The target is a kinesin light chain from Triparma, possibly just one domain of it.

Target sequence: MGYNELRSCKGKRGRVRNRLHVREAFGEENVVTLNTLNQLGCRLQENGELEESRKVKERCLAGQERVLGEDHKDTLATVMNLGAVYHELEDYEKALEYYERALKGYEKTLGRTHPSTLDTVMNIATVYMDGLKDFGKAE

Starting nanobody, numbered sequentially along its chain: EVQLVESGGGLVQTGGSLRLSCTASGSILSFGAMGWYRQVPGTQYELVAGIAIFDITSYEDSVKGRFTISRDNAKNTLYLQMNSLKPEDTGMYYCAGRHRRTLKTSWGQGTQVTVSS

Backbone model:
Amino acid sequence: MGYNELRSCKGKRGRVRNRLHVREAFGEENVVTLNTLNQLGCRLQENGELEESRKVKERCLAGQERVLGEDHKDTLATVMNLGAVYHELEDYEKALEYYERALKGYEKTLGRTHPSTLDTVMNIATVYMDGLKDFGKAE
Amino acid sequence: EVQLVESGGGLVQTGGSLRLSCTASGSILSFGAMGWYRQVPGTQYELVAGIAIFDITSYEDSVKGRFTISRDNAKNTLYLQMNSLKPEDTGMYYCAGRHRRTLKTSWGQGTQVTVSS
Repeated sequence: MGYNELRSCKGKRGRVRNRLHVREAFGEENVVTLNTLNQLGCRLQENGELEESRKVKERCLAGQERVLGEDHKDTLATVMNLGAVYHELEDYEKALEYYERALKGYEKTLGRTHPSTLDTVMNIATVYMDGLKDFGKAE
Repeated sequence: EVQLVESGGGLVQTGGSLRLSCTASGSILSFGAMGWYRQVPGTQYELVAGIAIFDITSYEDSVKGRFTISRDNAKNTLYLQMNSLKPEDTGMYYCAGRHRRTLKTSWGQGTQVTVSS
């Protein structure tokens, strides 16, 4: 059941064939490079390479914040996706940190009833539920 | 910190109903999720029903349609309505809550549910 709902990285994906070459060719702070980093992060997550996905997405987020701003829709989508990666890593504290940031941003820019806002609400609830399930087993 | 105390367990015949209550010593709004665990002798603990912020609920497949989780925030009480009970529902039932800020989990002491044939 893990990460299925997080295929929100779906978008029209790239034909990025060699992640290393793409990053070097475009630099890290233009819009094309940021889109490529996002796609790479999503593919790493899909392949189960969660720590590498986290690193790529954090780099992408930093660039998006500088180029697009903290409340830009693409920036908030990356914040949400980082929450999802931390969720899969079972780092629930970090997952909540990112999801709550995304929630604030979506509420501010799109409103409380927008689908992106509601998806973030569901993700936060799921983090708490998964944490409850995990700690119950450890007892 | 917040203590949880269960009640409402007991002996019931197959097909019967029970309502479990879990009263908190503080506000249950401090929890991001609460739930009911059960341990059937010889098995692991499993979360049979949970309720999270925004009233998002979750149920184990074996209890869907038979069990209903709910809460009363004013009374700081979590409930589990158990209908159409079966012998395989026999076990120790625990209330648990996962704190929103600390992510620590509070547990009750458990209440026994025994379903006789």

Every structure and effect described here was predicted by computer rather than measured.

With A33L/G50N, the binder's predicted hold on the target loosened sharply. Ala33 in CDR1 had rested against the target's Tyr128, while Gly50 in CDR2 had only grazed the target's Met129. The new design could not be placed reliably on the target. Larger side chains may have crowded a close fit, though either substitution could have been responsible.

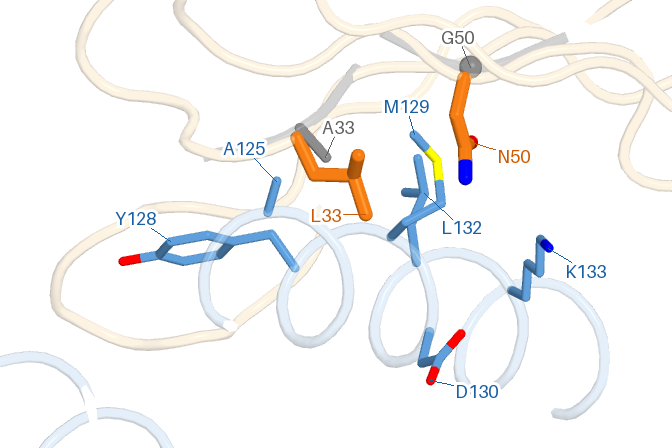
A33L/G50N overlaid on the earlier pose, with old side chains gray, new ones orange and target residues, including Tyr128 and Met129, blue. Here and below, any dashes link polar atoms that lie close in one sampled model; the text counts only contacts that most of the models share.

The bottom line on A33Y/G35Y was far poorer predicted binding. Two tiny CDR1 residues, one against the target's Tyr128 and one just reaching its Leu132, became bulky aromatics. No dependable complex emerged, perhaps because the rings had nowhere to go.

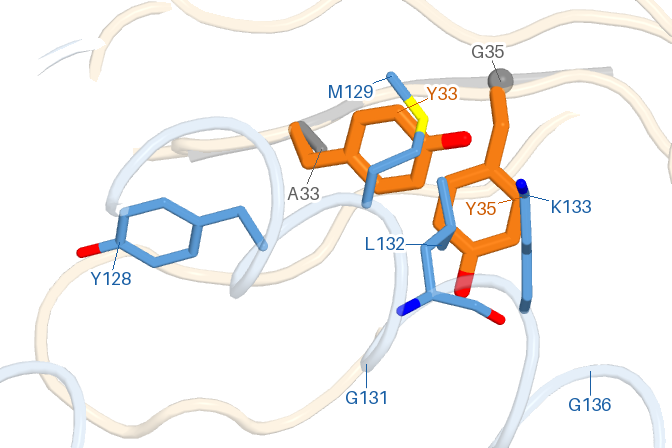
A33Y/G35Y overlaid on the earlier pose, near target Tyr128 and Leu132.

The R98D/R100Y substitutions boosted predicted affinity, making this design the running best. In CDR3, Arg98 had leaned on the target's Gly131 and Leu132, whereas Asp98 met Tyr128 and Leu132 and hydrogen-bonded to the latter's backbone. The binder's Tyr100 stayed against Tyr128, but the backbone hydrogen bond to that residue passed to neighboring Arg101, which also gained a salt bridge to the target's Glu100. These gains may have outweighed a lost contact between binder Ile53 and Tyr128.

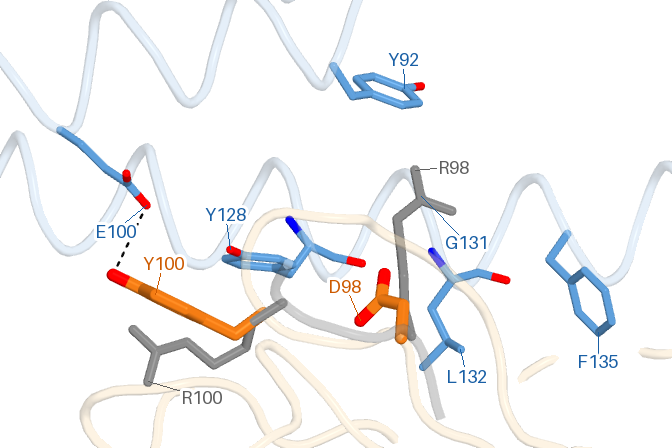
R98D/R100Y with target Glu100, Tyr128, Gly131 and Leu132.

With G35L/F54Y, the modelled grip became much weaker. The binder's Gly35 had skimmed target Leu132, and its Phe54 had sat on target Leu118 and Val121. No trustworthy pose remained. Leucine's bulk or a new hydroxyl beside a greasy patch could each explain that.

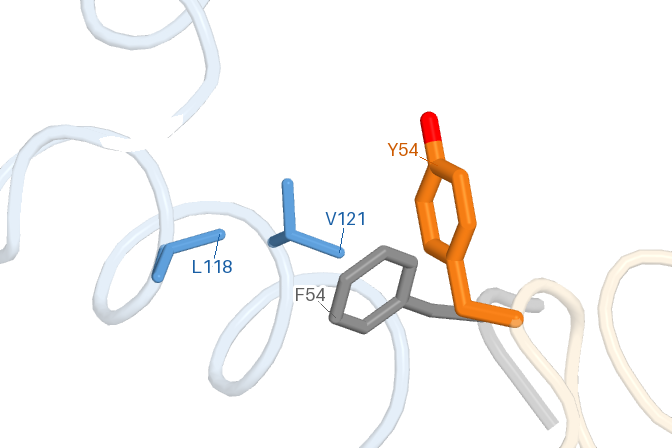
F54Y overlaid on the earlier pose, beside target Leu118 and Val121.

For A33F/Y100V, the verdict was much poorer computed binding. Both replaced residues had touched the target's Tyr128, and the design had no clear placement without them. Phenylalanine may have crowded that ring, or valine may have covered too little of it.

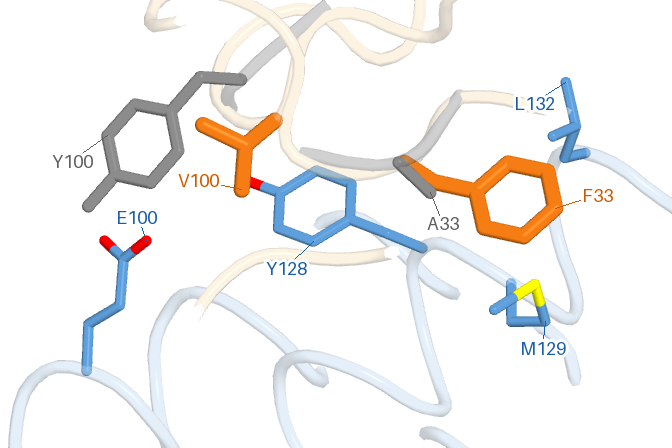
A33F/Y100V overlaid on the earlier pose, near target Glu100 and Tyr128.

The A33R/D98N pair severely compromised expected affinity. It put a long, charged side chain beside the target's Tyr128 and neutralized the aspartate that had bonded to the target's Leu132 backbone. The resulting complex was too uncertain to show what either new residue touched.

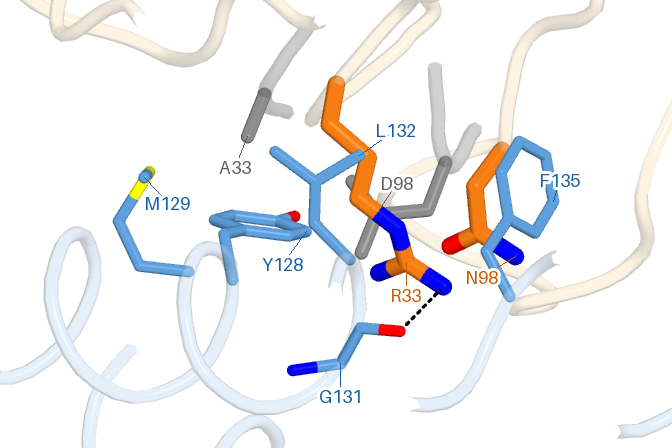
A33R/D98N with target Tyr128 and Leu132.

With A33I/R101D, the predicted hold slackened greatly. Isoleucine added branched bulk near the target's Tyr128, while aspartate reversed the charge that had paired with the target's Glu100. No reliable pose was found, leaving crowding and charge repulsion both plausible.

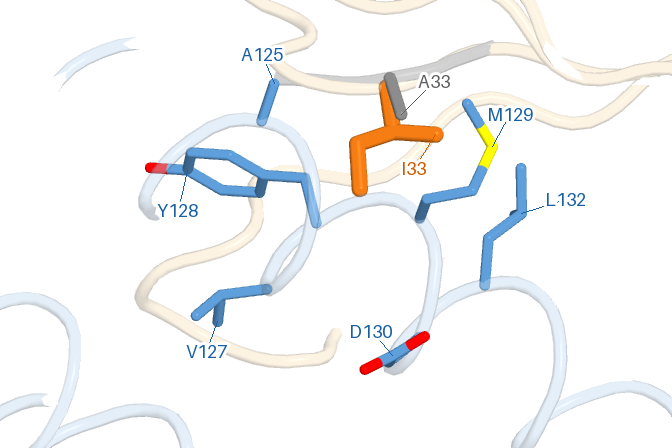
A33I overlaid on the earlier pose, near target Tyr128 and Met129.

The upshot of H99N was poorer predicted binding. This CDR3 position only brushed the target's Tyr128 before and after, so the effect probably ran through its neighbors in the loop. Arg101 lost its salt bridge to target Glu100 and its backbone hydrogen bond to Tyr128. Binder Asp98 also slipped off Tyr128, although the backbone of binder Tyr100 gained a bond to it.

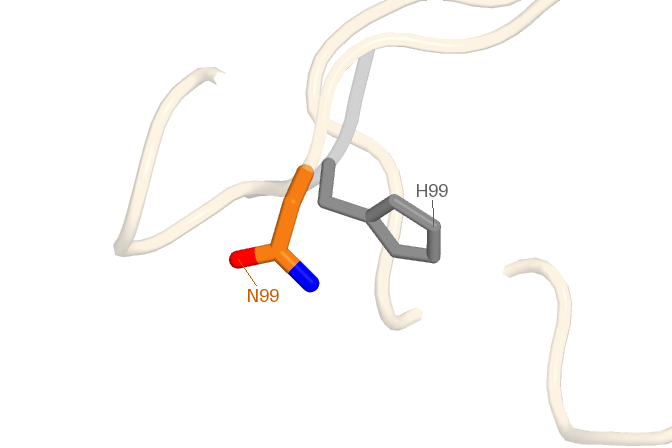
H99N on the binder, with no target residue near enough to draw.

The D98Q/T105V substitutions raised modelled affinity and were carried into the running best. Gln98 gave up aspartate's hydrogen bond but touched the target's Gly131 as well as Tyr128 and Leu132. Val105 kept threonine's contact with target Phe135 and added Leu132, and trading a hydroxyl for a methyl plausibly suited that nonpolar pair. In the binder's framework, Tyr37 reached Phe135, and Gln44 met target Lys137 and bonded to its backbone. Neither substitution could be credited alone.

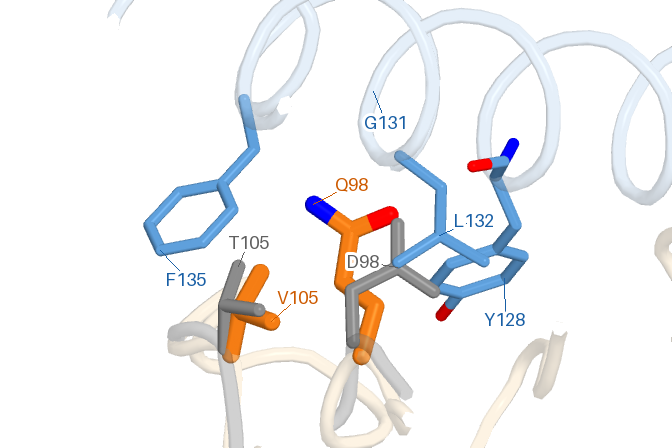
D98Q/T105V with target Tyr128, Gly131, Leu132 and Phe135.

With G35T/T57A, the computed hold loosened drastically. The binder's Gly35 and Thr57 had made only glancing contact with the target's Leu132 and Met129, respectively, yet the design found no convincing pose. Such light contacts explain little, though position 35 may have lacked room for a side chain.

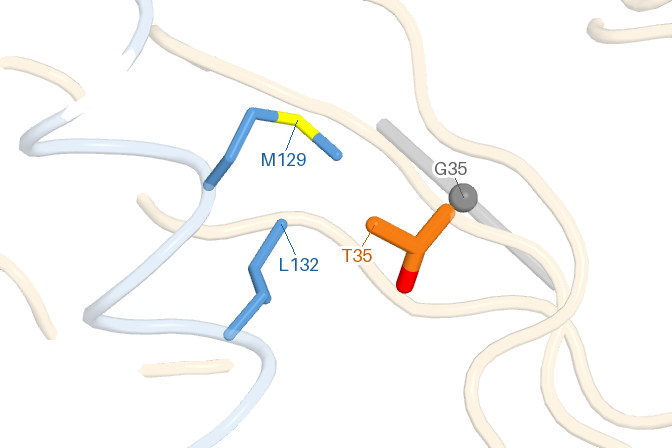
G35T with target Met129 and Leu132.

The result for A52L/R101F was far poorer expected binding. The binder's Ala52 had nestled against target Ala125, while its Arg101 by this point had no consistent partner on the target. The binder's placement became uncertain, possibly because leucine overfilled the space between two alanines, though Phe101 could also have disturbed CDR3.

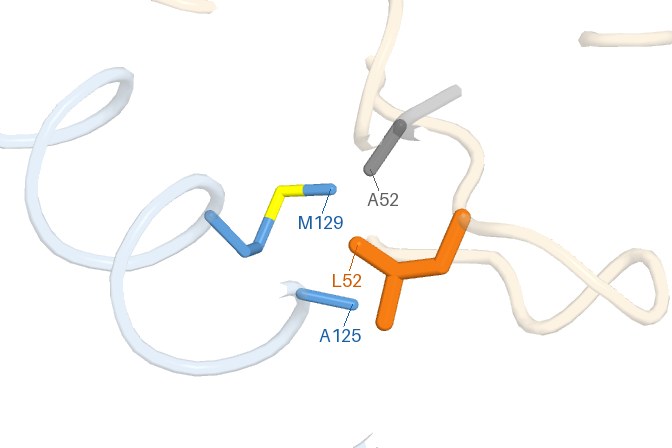
A52L with target Ala125 and Met129.

The H99N substitution, now alongside Gln98 and Val105, improved predicted affinity and joined the running best. Asn99, like histidine, scarcely reached the target's Tyr128, and no change in contacts explained the gain. One possibility is that the binder's Arg101 no longer had a steady salt bridge to lose, removing the earlier cost.

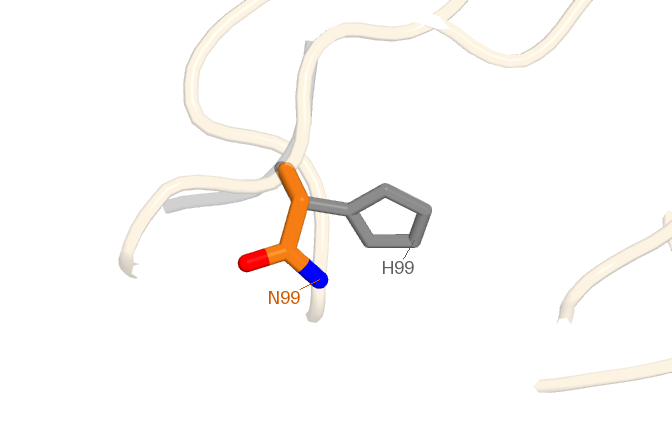
H99N in close-up, with no target residue within drawing range.

With I56D/L103F, the modelled hold weakened dramatically. The binder's Ile56 had covered target Val121, Met122 and Ala125, and its Leu103 had fitted among target Tyr92, Glu93, Leu96 and Tyr128. No credible pose survived. A charge on the first, nonpolar patch would probably be costly, and a rigid ring might not fit the second.

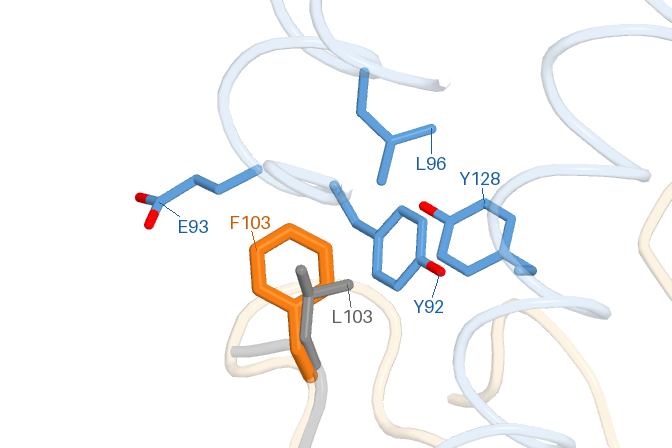
L103F with target Tyr92, Glu93, Leu96 and Tyr128.

The bottom line on A33Y alone was far poorer predicted binding. Replacing alanine's methyl with a phenolic side chain next to the target's Tyr128 was enough to leave the binder without a reliable pose. Every design that enlarged position 33 had fared similarly, which suggests a tight limit on space.

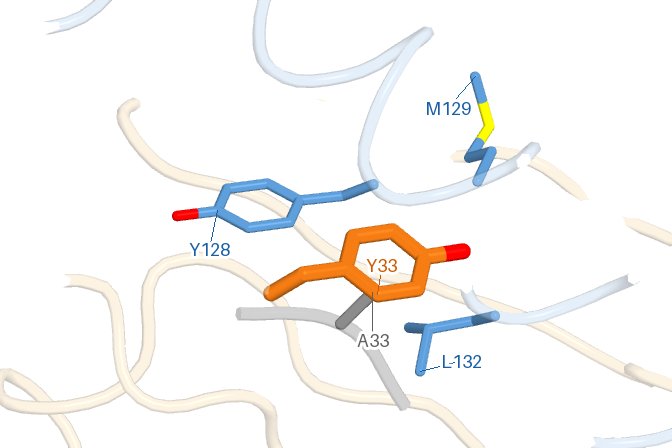
A33Y with target Tyr128, Met129 and Leu132.

The A96V/L103H substitutions cut computed affinity steeply. The binder's Val96 pressed on target Leu132, which alanine had hardly reached, but its His103 kept only target Glu93 and Leu96, losing Tyr92 and Tyr128. Polar histidine may have suited those rings less than leucine did, or valine may have nudged the framework. There, Tyr37 and Gln44 lost their packing on target Phe135 and Lys137, and Tyr45 its backbone bond to target Gly136. New bonds from Tyr37 to the target's backbone and the return of binder Ile53 to Tyr128 did not compensate.

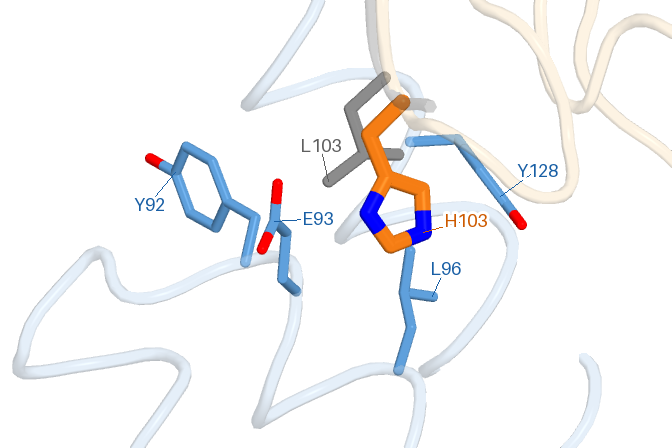
L103H with target Tyr92, Glu93, Leu96 and Tyr128.

The best design overall carried R98Q/H99N/R100Y/T105V. It had a confidently modelled interface and was predicted to bind far better than the starting nanobody.

Final sequence: EVQLVESGGGLVQTGGSLRLSCTASGSILSFGAMGWYRQVPGTQYELVAGIAIFDITSYEDSVKGRFTISRDNAKNTLYLQMNSLKPEDTGMYYCAGQNYRTLKVSWGQGTQVTVSS

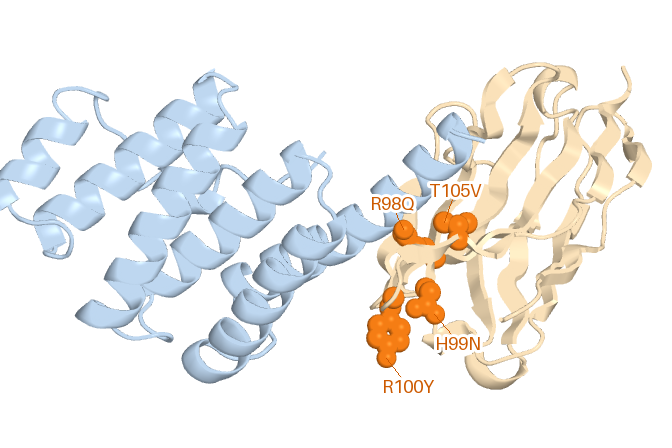
The whole final complex, with the target pale blue, the binder pale orange and side chains that differ from the start as orange spheres.

For this target, the predictions favor a close, largely nonpolar fit along its helical surface from Val121 to Gly136, centered on Tyr128 and Leu132. In the binder's CDR3, that means Tyr100 against Tyr128, aliphatic Leu103 among the target's Tyr92, Leu96 and Tyr128, and neutral Gln98 with hydrophobic Val105 around Leu132. The gains at 98, 100 and 105 came in pairs, so their separate worth is unknown, and Asn99 helped only once Gln98 and Val105 were present.

On either side, the binder's hydrophobic Ala52, Ile53, Phe54 and Ile56 cover the target from Val121 to Ala125, while framework Tyr37, Tyr45, Leu47 and Trp107 cover it from Leu132 to Glu139. The clearest thing to avoid is bulk at binder position 33. With less certainty, because these substitutions were never isolated, the predictions also favor keeping the binder's Gly35, Gly50 and Ala52 small, keeping charge off position 56, and leaving Leu103 as leucine rather than a ring.